# Minibinder variants against SsrA-binding protein

Target, bacterial SsrA-binding protein: MGSERKPIPHGCAVEDDVKILARNRRARHDYAIEEDFEAGIALEGSEVKSIRAGHASIAEAYVRVSEGGAWVVGMHVARYKPAGAFQPDETRSRRLLLHEREIRVLAVGVERRGMTIIPLELYLRGKLVKLRIGLGRGKRQYDKRQELRRREDERTAQRARSYRHGGDDR

Starting design, a helical minibinder of 86 residues: QSFEDLSEDIQEVLNEVISEIKRDMGGISEELVDIFREVAFLIMANAKSNEDFEAVAKKVLAEKGLDFSEYSYYMYSAYIIARADQ

In silico complex, binder last:
């Protein structure tokens, strides 16, 4: 069985000794991520072993939030063969481990700001399984409006800044 | 019957969680680190399944004067992984 670990990619949002196990590559292409969060996942022992072996996918996954918590839906975790016949369903919904304040931010983002919560990366931080999730908006229409506003803001900031001869690396 | 009696793999997981607490709170005293280690040990010793975790963790944290809602995230994260390594 392949036990090769994916290298830490160029431009990863997490720093330290983390090992990327799966990515949702389309997520950052399709969504403008405004905030992101590191979550734990409520897992069974066989699932932890399968995830550590690299047998998980978040490509089809999304996050559902309510006032009672947040769940990742559509995350696939292959059965861990050495653990025998009685194991969790491979695509069961799994509760995310987040602080209460983070769940409230996510709920407000979805309910009041029309945003979507997307899984971005599944990784190990040491021995801990983590899921990075992003709160964002679809890029097609959002991107066009934000790009125009940013260009206008940058032009205004450039005019103000030109009297100071300062940097513009913003 | 203490943190040091746990396997080295479990100790490593618990120390990773303590490092998360340090980062999130801008550092913590060594006394508080020792309290978290004791809390983690007591939860591991008394919660026999994921279903038991909440009741045990509420009791243990309260006995140490710690708020369940503030620390349950860290303790549950450690508990799940430590159990899988058993």
């Amino acid at each position: 069985m392949g036990s090769e670990r994916k290298p830490i990619p160029h431009g990863c949002a997490v720093e330290d000794d983390v090992k990327i196990l799966a990515r949702n590559r389309r997520a950052r292409h399709d969504y403008a991520i405004e905030e992101d969060f590191e979550a734990g996942i409520a897992l069974e022992g066989s699932e932890v072993k399968s995830i550590r072996a690299g047998h998980a996918s978040i490509a089809e996954a999304y996050v559902r939030v309510s006032e009672g918590g947040a769940w990742v839906v559509g995350m696939h975790v292959a059965r861990y063969k050495p653990a025998g016949a009685f194991q969790p369903d491979e695509t069961r919904s799994r509760r995310l481990l987040l602080h209460e304040r983070e769940i409230r931010v996510l709920a407000v983002g979805v309910e009041r700001r029309g945003m979507t919560i997307i899984p971005l990366e599944l990784y190990l931080r040491g021995k801990l399984v983590k899921l990075r999730i992003g709160l964002g908006r679809g890029k097609r229409q959002y991107d066009k409006r934000q790009e125009l506003r940013r260009r206008e803001d940058e032009r205004t900031a450039q005019r103000a800044r030109s009297y100071r001869h300062g940097g513009d690396d913003r | 019957q203490s943190f040091e009696d746990l396997s080295e793999d479990i100790q490593e997981v618990l120390n990773e969680v303590i490092s998360e607490i340090k980062r999130d709170m801008g550092g913590i005293s060594e006394e508080l680190v020792d309290i978290f280690r004791e809390v983690a040990f007591l939860i591991m010793a008394n919660a026999k399944s994921n279903e038991d975790f909440e009741a045990v963790a509420k009791k243990v944290l309260a006995e140490k004067g710690l708020d369940f809602s503030e620390y349950s995230y860290y303790m549950y994260s450690a508990y799940i992984i430590a159990r899988a390594d058993q």

The site on the target spanned strands carrying Leu97 and Leu128, the neighbouring loops, and a helix carrying Gly45 and Val48. Its hydrophobic side chains lay among charged ones, mostly basic, including Arg52, Lys127 and Lys130. The binder faced this surface mainly with helices 1 and 4.

All structures and outcomes here were computed, and none should be taken as an experimental measurement of binding. Each variant was made from the running best, initially the starting design, and compared with it.

1. E16T and S77F changed binder helices 1 and 4 together. Glu16 had rested against target Leu128, while Ser77 had only grazed target Leu97, Leu128 and Lys130. The variant underperformed in silico and was dropped. Its position on the target could not be modelled reliably, so no new contacts could be read. A phenyl ring may have been too bulky for the space around position 77, but the effects of the two changes were not separated.

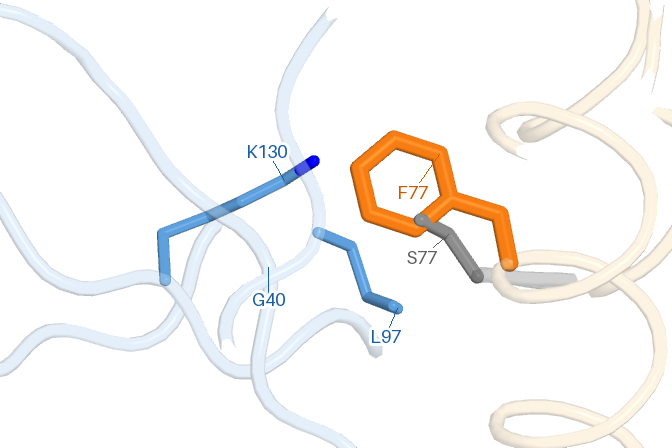
S77F near target Gly40, Leu97 and Lys130, with the old side chain in gray, the new one in orange and target residues in blue. Each close-up shows one of several predicted models, with close polar atoms joined by dashes; the text counts only contacts that most of the models share.

2. E20D shortened an acidic side chain on binder helix 1 that had formed a salt bridge with target Lys130, close to the like charge of target Glu38. The result was a predicted loss, and Glu20 stayed. No dependable model of the complex emerged. Since aspartate keeps the charge, the extra reach of glutamate probably mattered.

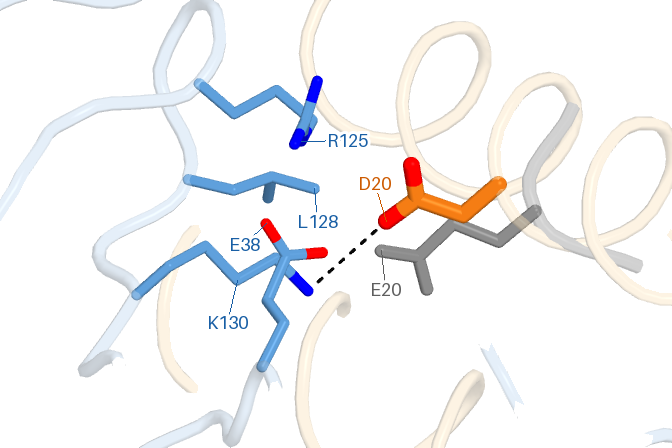
E20D beside target Glu38, Arg125, Leu128 and Lys130.

3. Y76E replaced a tyrosine on binder helix 4 that had lain against target Leu97. This variant was far superior by the score and became the running best. Glu76 kept the Leu97 contact and added a salt bridge to target Arg95. Glutamate likely suited this spot because its methylene groups could still cover the leucine while its carboxylate paired with a positive charge that tyrosine could not balance.

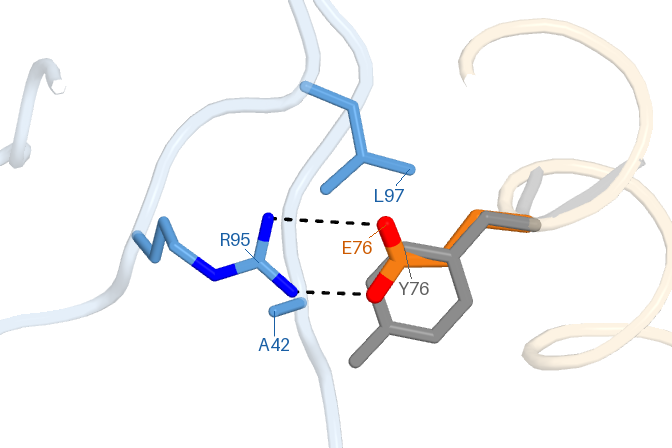
Y76E with target Ala42, Arg95 and Leu97.

4. E16L and V17A altered adjacent residues on binder helix 1, both of which had touched target Leu128. The pair outperformed the running best in silico, and both changes were carried forward. Leu16 lay across target Gly126, Lys127 and Leu128, whereas Ala17 made no lasting contact. Binder Glu20 gained packing and a salt bridge with target Arg125, and binder Tyr73 reached target Ala39. Either the broader leucine contact or a closer fit allowed by the small alanine could have been responsible.

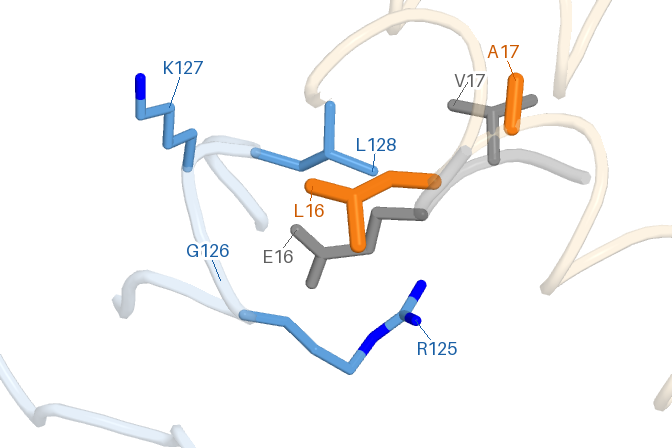
E16L and V17A next to target Arg125, Gly126, Lys127 and Leu128.

5. L16E put glutamate back in place of the binder leucine that had touched target Gly126, Lys127 and Leu128. The score showed no clear difference, so Leu16 remained. Glu16 still leaned on Gly126 and Leu128. Because this variant retained Ala17, it suggested that the preceding gain owed more to V17A than to the leucine.

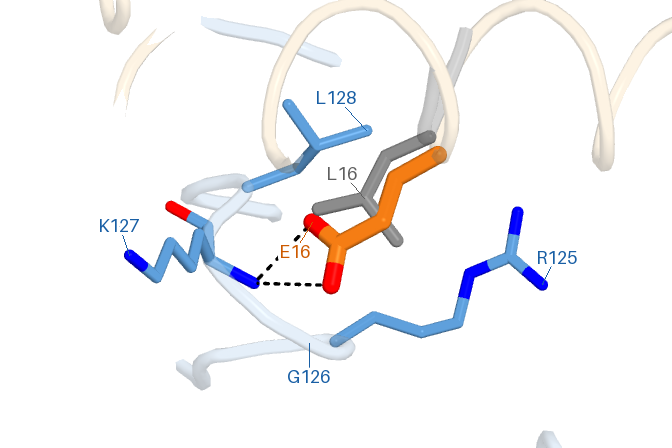
L16E alongside target Arg125, Gly126, Lys127 and Leu128.

6. I81N placed an amide on binder helix 4, where isoleucine had sat against target Val48, Lys127, Leu128 and Val129. A predicted gain followed, making this the running best. Asn81 stayed against Leu128 and hydrogen-bonded to the backbone of Val129, while its own backbone bonded to target Arg52. Salt bridges also formed from binder Arg83 to target Glu44 and from binder Asp85 to target Lys127. Satisfying a target backbone group, which a hydrocarbon side chain cannot do, plausibly outweighed the packing given up.

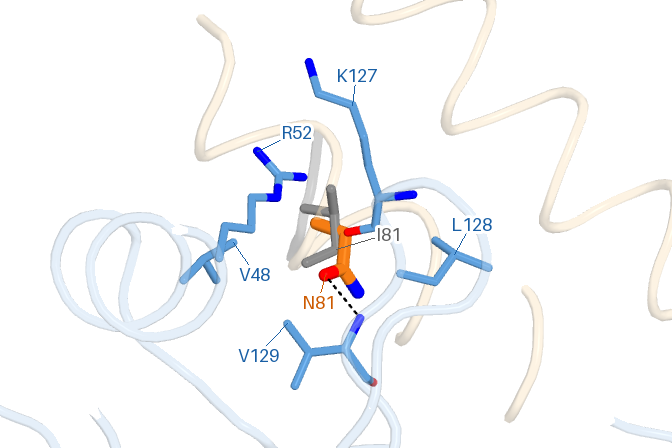
I81N among target Val48, Arg52, Lys127, Leu128 and Val129.

7. E70D shortened a residue on binder helix 4 that had only brushed target His99. The variant was level with the running best in silico and was not kept. Asp70 formed a salt bridge with target Lys6, and binder Asp24 met target Pro7 and Ile8, but binder Arg23 lost its bridge to target Glu38. The new contacts involved the target's N-terminal stretch, which may have been too mobile to offer much.

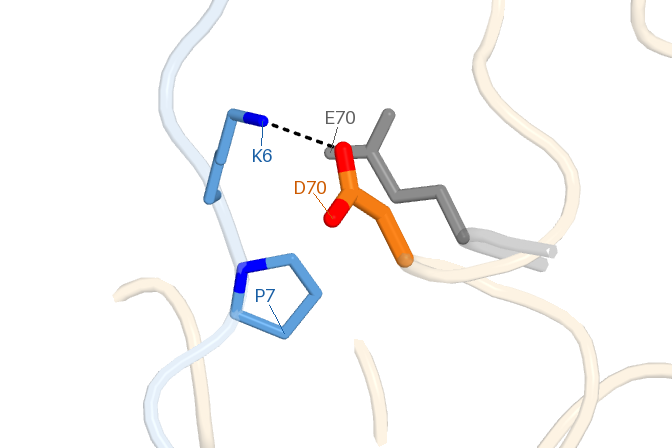
E70D near target Lys6 and Pro7.

8. N50E and A84I came together. Asn50, on binder helix 3, had hydrogen-bonded to the backbone of target Leu43, and Ala84, on helix 4, had nestled against target Gly45 and Val48. The predicted loss was large, and neither change was retained. Glu50 hardly reached Leu43, Ile84 kept the same partners as alanine, and binder Arg83 lost its salt bridge with target Glu44. Glutamate lacks asparagine's hydrogen-bond donor, and a branched side chain could have crowded the target helix, so either change may have contributed.

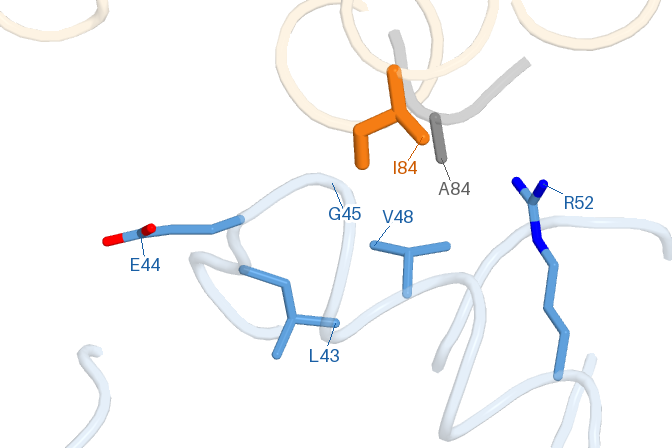
A84I facing target Leu43, Glu44, Gly45, Val48 and Arg52.

9. D52E lengthened an acid on binder helix 3 that had no persistent contact with the target. It brought neither a predicted gain nor a loss, and Asp52 stayed. Glu52 was likewise unengaged. The bridge between binder Arg83 and target Glu44 disappeared here too, which suggested that it counted for little.

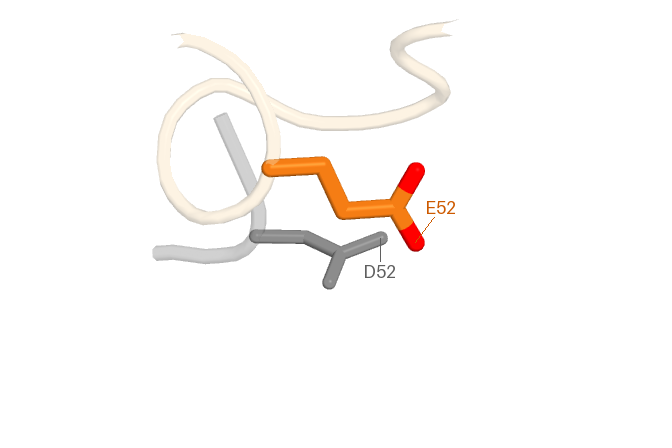
D52E, with no target residue close enough to be drawn.

10. R23K and I80V were chemically conservative changes. Arg23, on binder helix 1, had paired with target Glu38 near the like charge of target Arg125, while Ile80, on helix 4, had covered target Ala42, Leu43 and Leu97. By the score the variant was comparable to the running best, which stood. Lys23 held no stable contact, Val80 kept only Leu43, and binder Asn50 gained a hydrogen bond to target Glu44. Losing an attraction and a repulsion together may have evened out at position 23, but the contacts did not explain why thinner packing was tolerated.

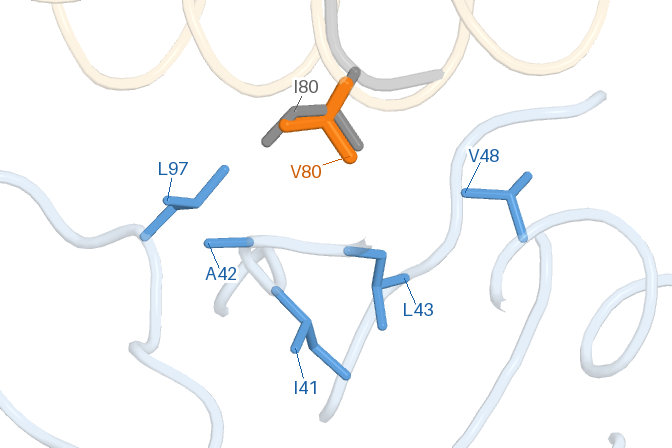
I80V with target Ile41, Ala42, Leu43, Val48 and Leu97.

11. A40L enlarged a residue on binder helix 2 that had not engaged the target. Performance in silico was essentially unchanged, and Ala40 was retained. Leu40 also made no regular contact, although binder Glu12 now touched target Lys127. The position probably lay too far from the interface to matter.

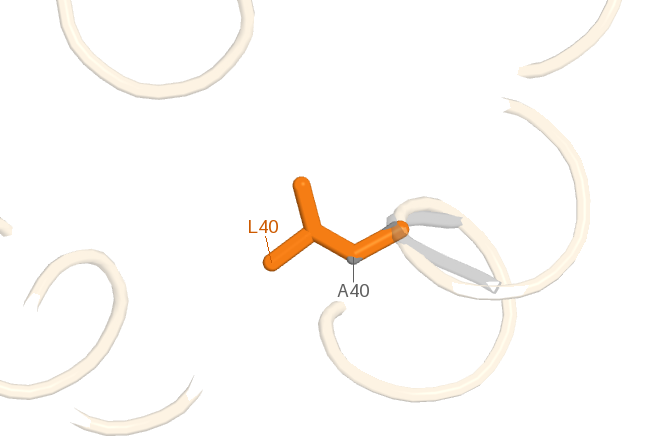
A40L, with no target residue within drawing distance.

12. S77A removed the hydroxyl from the binder serine that had skimmed target Leu97, Leu128 and Lys130. The variant roughly tied with the running best by the score and was not adopted. Ala77 made the same faint contacts. The hydroxyl therefore seemed dispensable, with either small side chain fitting the space.

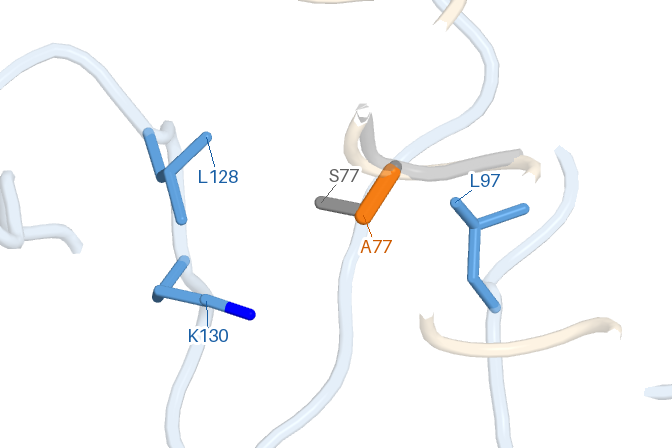
S77A beside target Leu97, Leu128 and Lys130.

13. D9L and R23A removed charges from binder helix 1. Asp9 had formed a salt bridge with target Lys127, and Arg23 had done so with target Glu38. The variant underperformed by a wide margin in silico and was discarded. Leu9 found no consistent partner, and Ala23 only grazed target Arg125. Binder Glu12 took up a bridge to Lys127, but binder Val13 lost its contact with that lysine and Leu16 left target Gly126. Since the Arg23 bridge had been lost without cost in variant 10, D9L was the likelier cause, though it was not tested alone.

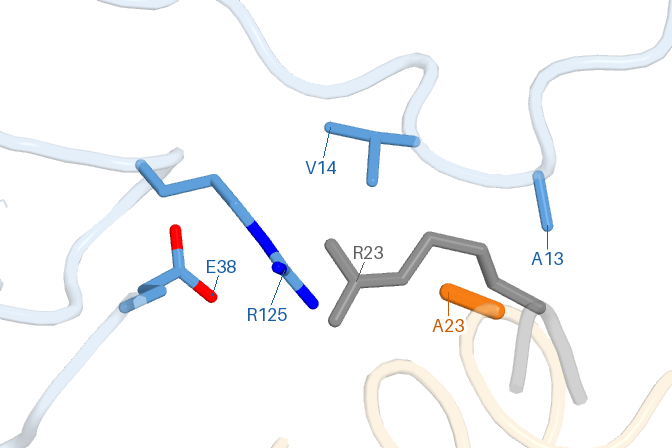
R23A near target Ala13, Val14, Glu38 and Arg125.

14. E51I and Y73L introduced aliphatic side chains on binder helices 3 and 4. Glu51 had sat near the like charge of target Glu44. Tyr73 had touched target Ala39, Leu97, Leu98 and His99, with hydrogen bonds to target Lys130 and the backbone of target Glu38. The pair proved far inferior by the score, leaving the running best in place. Ile51 had no settled contact, and Leu73 kept Leu97, Leu98 and His99 but lost Ala39 and the hydrogen bonds. Binder Asn50 also let go of the target Leu43 backbone. Lost polar anchoring in either region could account for the result.

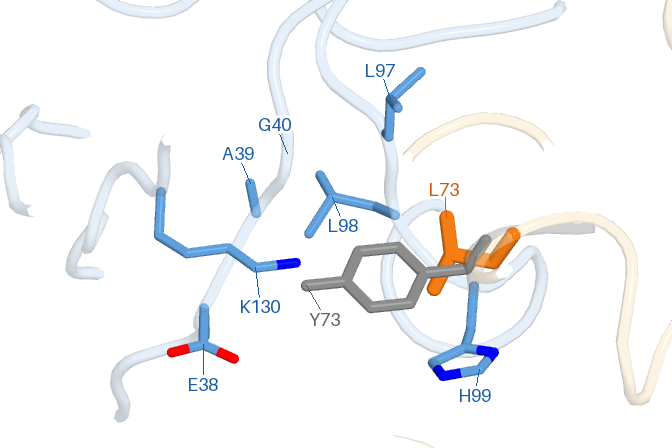
Y73L among target Glu38, Ala39, Gly40, Leu97, Leu98, His99 and Lys130.

15. N81H exchanged the binder asparagine that had touched target Leu128 and hydrogen-bonded with target Arg52 and the Val129 backbone. The predicted effect was neutral, and Asn81 stayed. His81 preserved the bond to Val129 and rested on target Val48, Leu128 and Val129, without the link to Arg52. This supported the idea that a side chain able to bond to the target backbone was what mattered here.

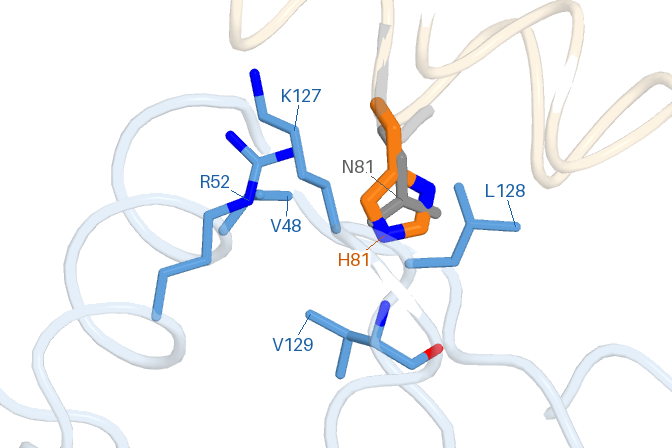
N81H with target Val48, Arg52, Lys127, Leu128 and Val129.

16. E12Q was combined with Y73L. Glu12, on binder helix 1, had made only glancing contact with target Lys127, while Tyr73 had linked target Glu38, Ala39 and Lys130 with the stretch from Leu97 to His99. The combination gave a predicted loss and was set aside. Gln12 remained marginal, and Leu73 again lacked the hydrogen bonds and the Ala39 contact. Both variants containing Y73L had underperformed, which pointed to a need for tyrosine's length and hydroxyl, although each had carried another change.

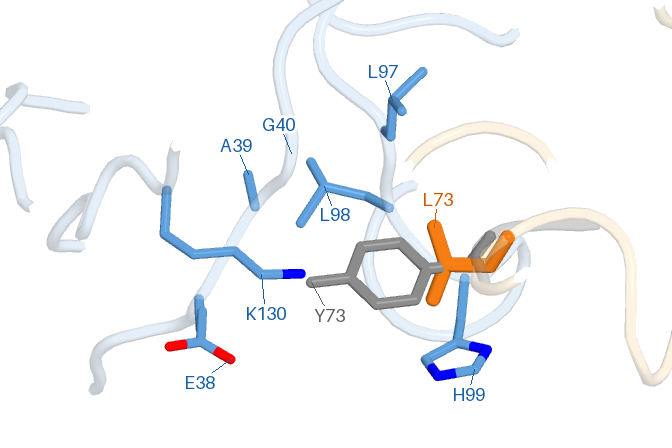
Y73L beside target Glu38, Ala39, Gly40, Leu97, Leu98, His99 and Lys130.

The best design overall was variant 6, carrying E16L, V17A, Y76E and I81N: QSFEDLSEDIQEVLNLAISEIKRDMGGISEELVDIFREVAFLIMANAKSNEDFEAVAKKVLAEKGLDFSEYSYYMESAYINARADQ

It far outperformed the starting design in silico, and its interface was predicted with confidence.

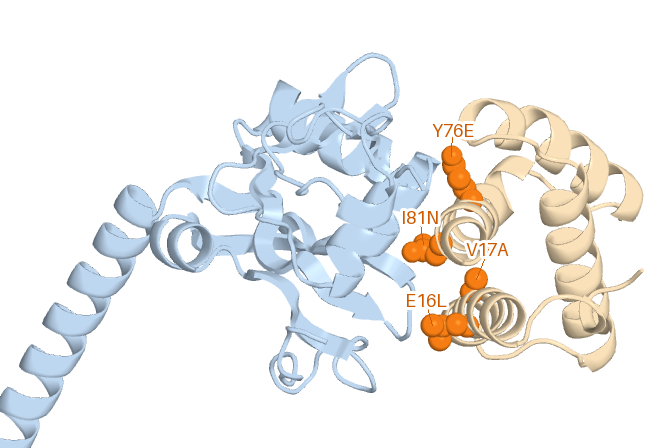
The whole final complex, with the target in pale blue, the binder in pale orange and the side chains that differ from the start as orange spheres.

Against this target, the predictions favored side chains that combined packing with a well-placed polar group, especially on binder helix 4. The clearest cases were glutamate at 76, lying on target Leu97 and pairing with Arg95, and asparagine or histidine at 81, bonding to the backbone of target Val129. Tyrosine at 73 appeared to work similarly, reaching target Lys130 and the Glu38 backbone. Binder position 80 accepted isoleucine or, alongside R23K, valine. Small residues seemed safest at 77 and 84, and binder Asp85 complemented target Arg52 and Lys127.

On binder helix 1, the predictions favored acids facing the target's basic residues: a full-length glutamate at 20 for Arg125 and Lys130, and probably aspartate at 9 for Lys127. Alanine appeared preferable to valine at 17, while 16 took leucine or glutamate. On helix 3, the bond from binder Asn50 to the target Leu43 backbone seemed worth preserving. The change most directly disfavored was shortening Glu20. Paired changes also cautioned against adding bulk at 77 or 84, replacing Tyr73 with leucine, and stripping the charges from 9 and 23 together.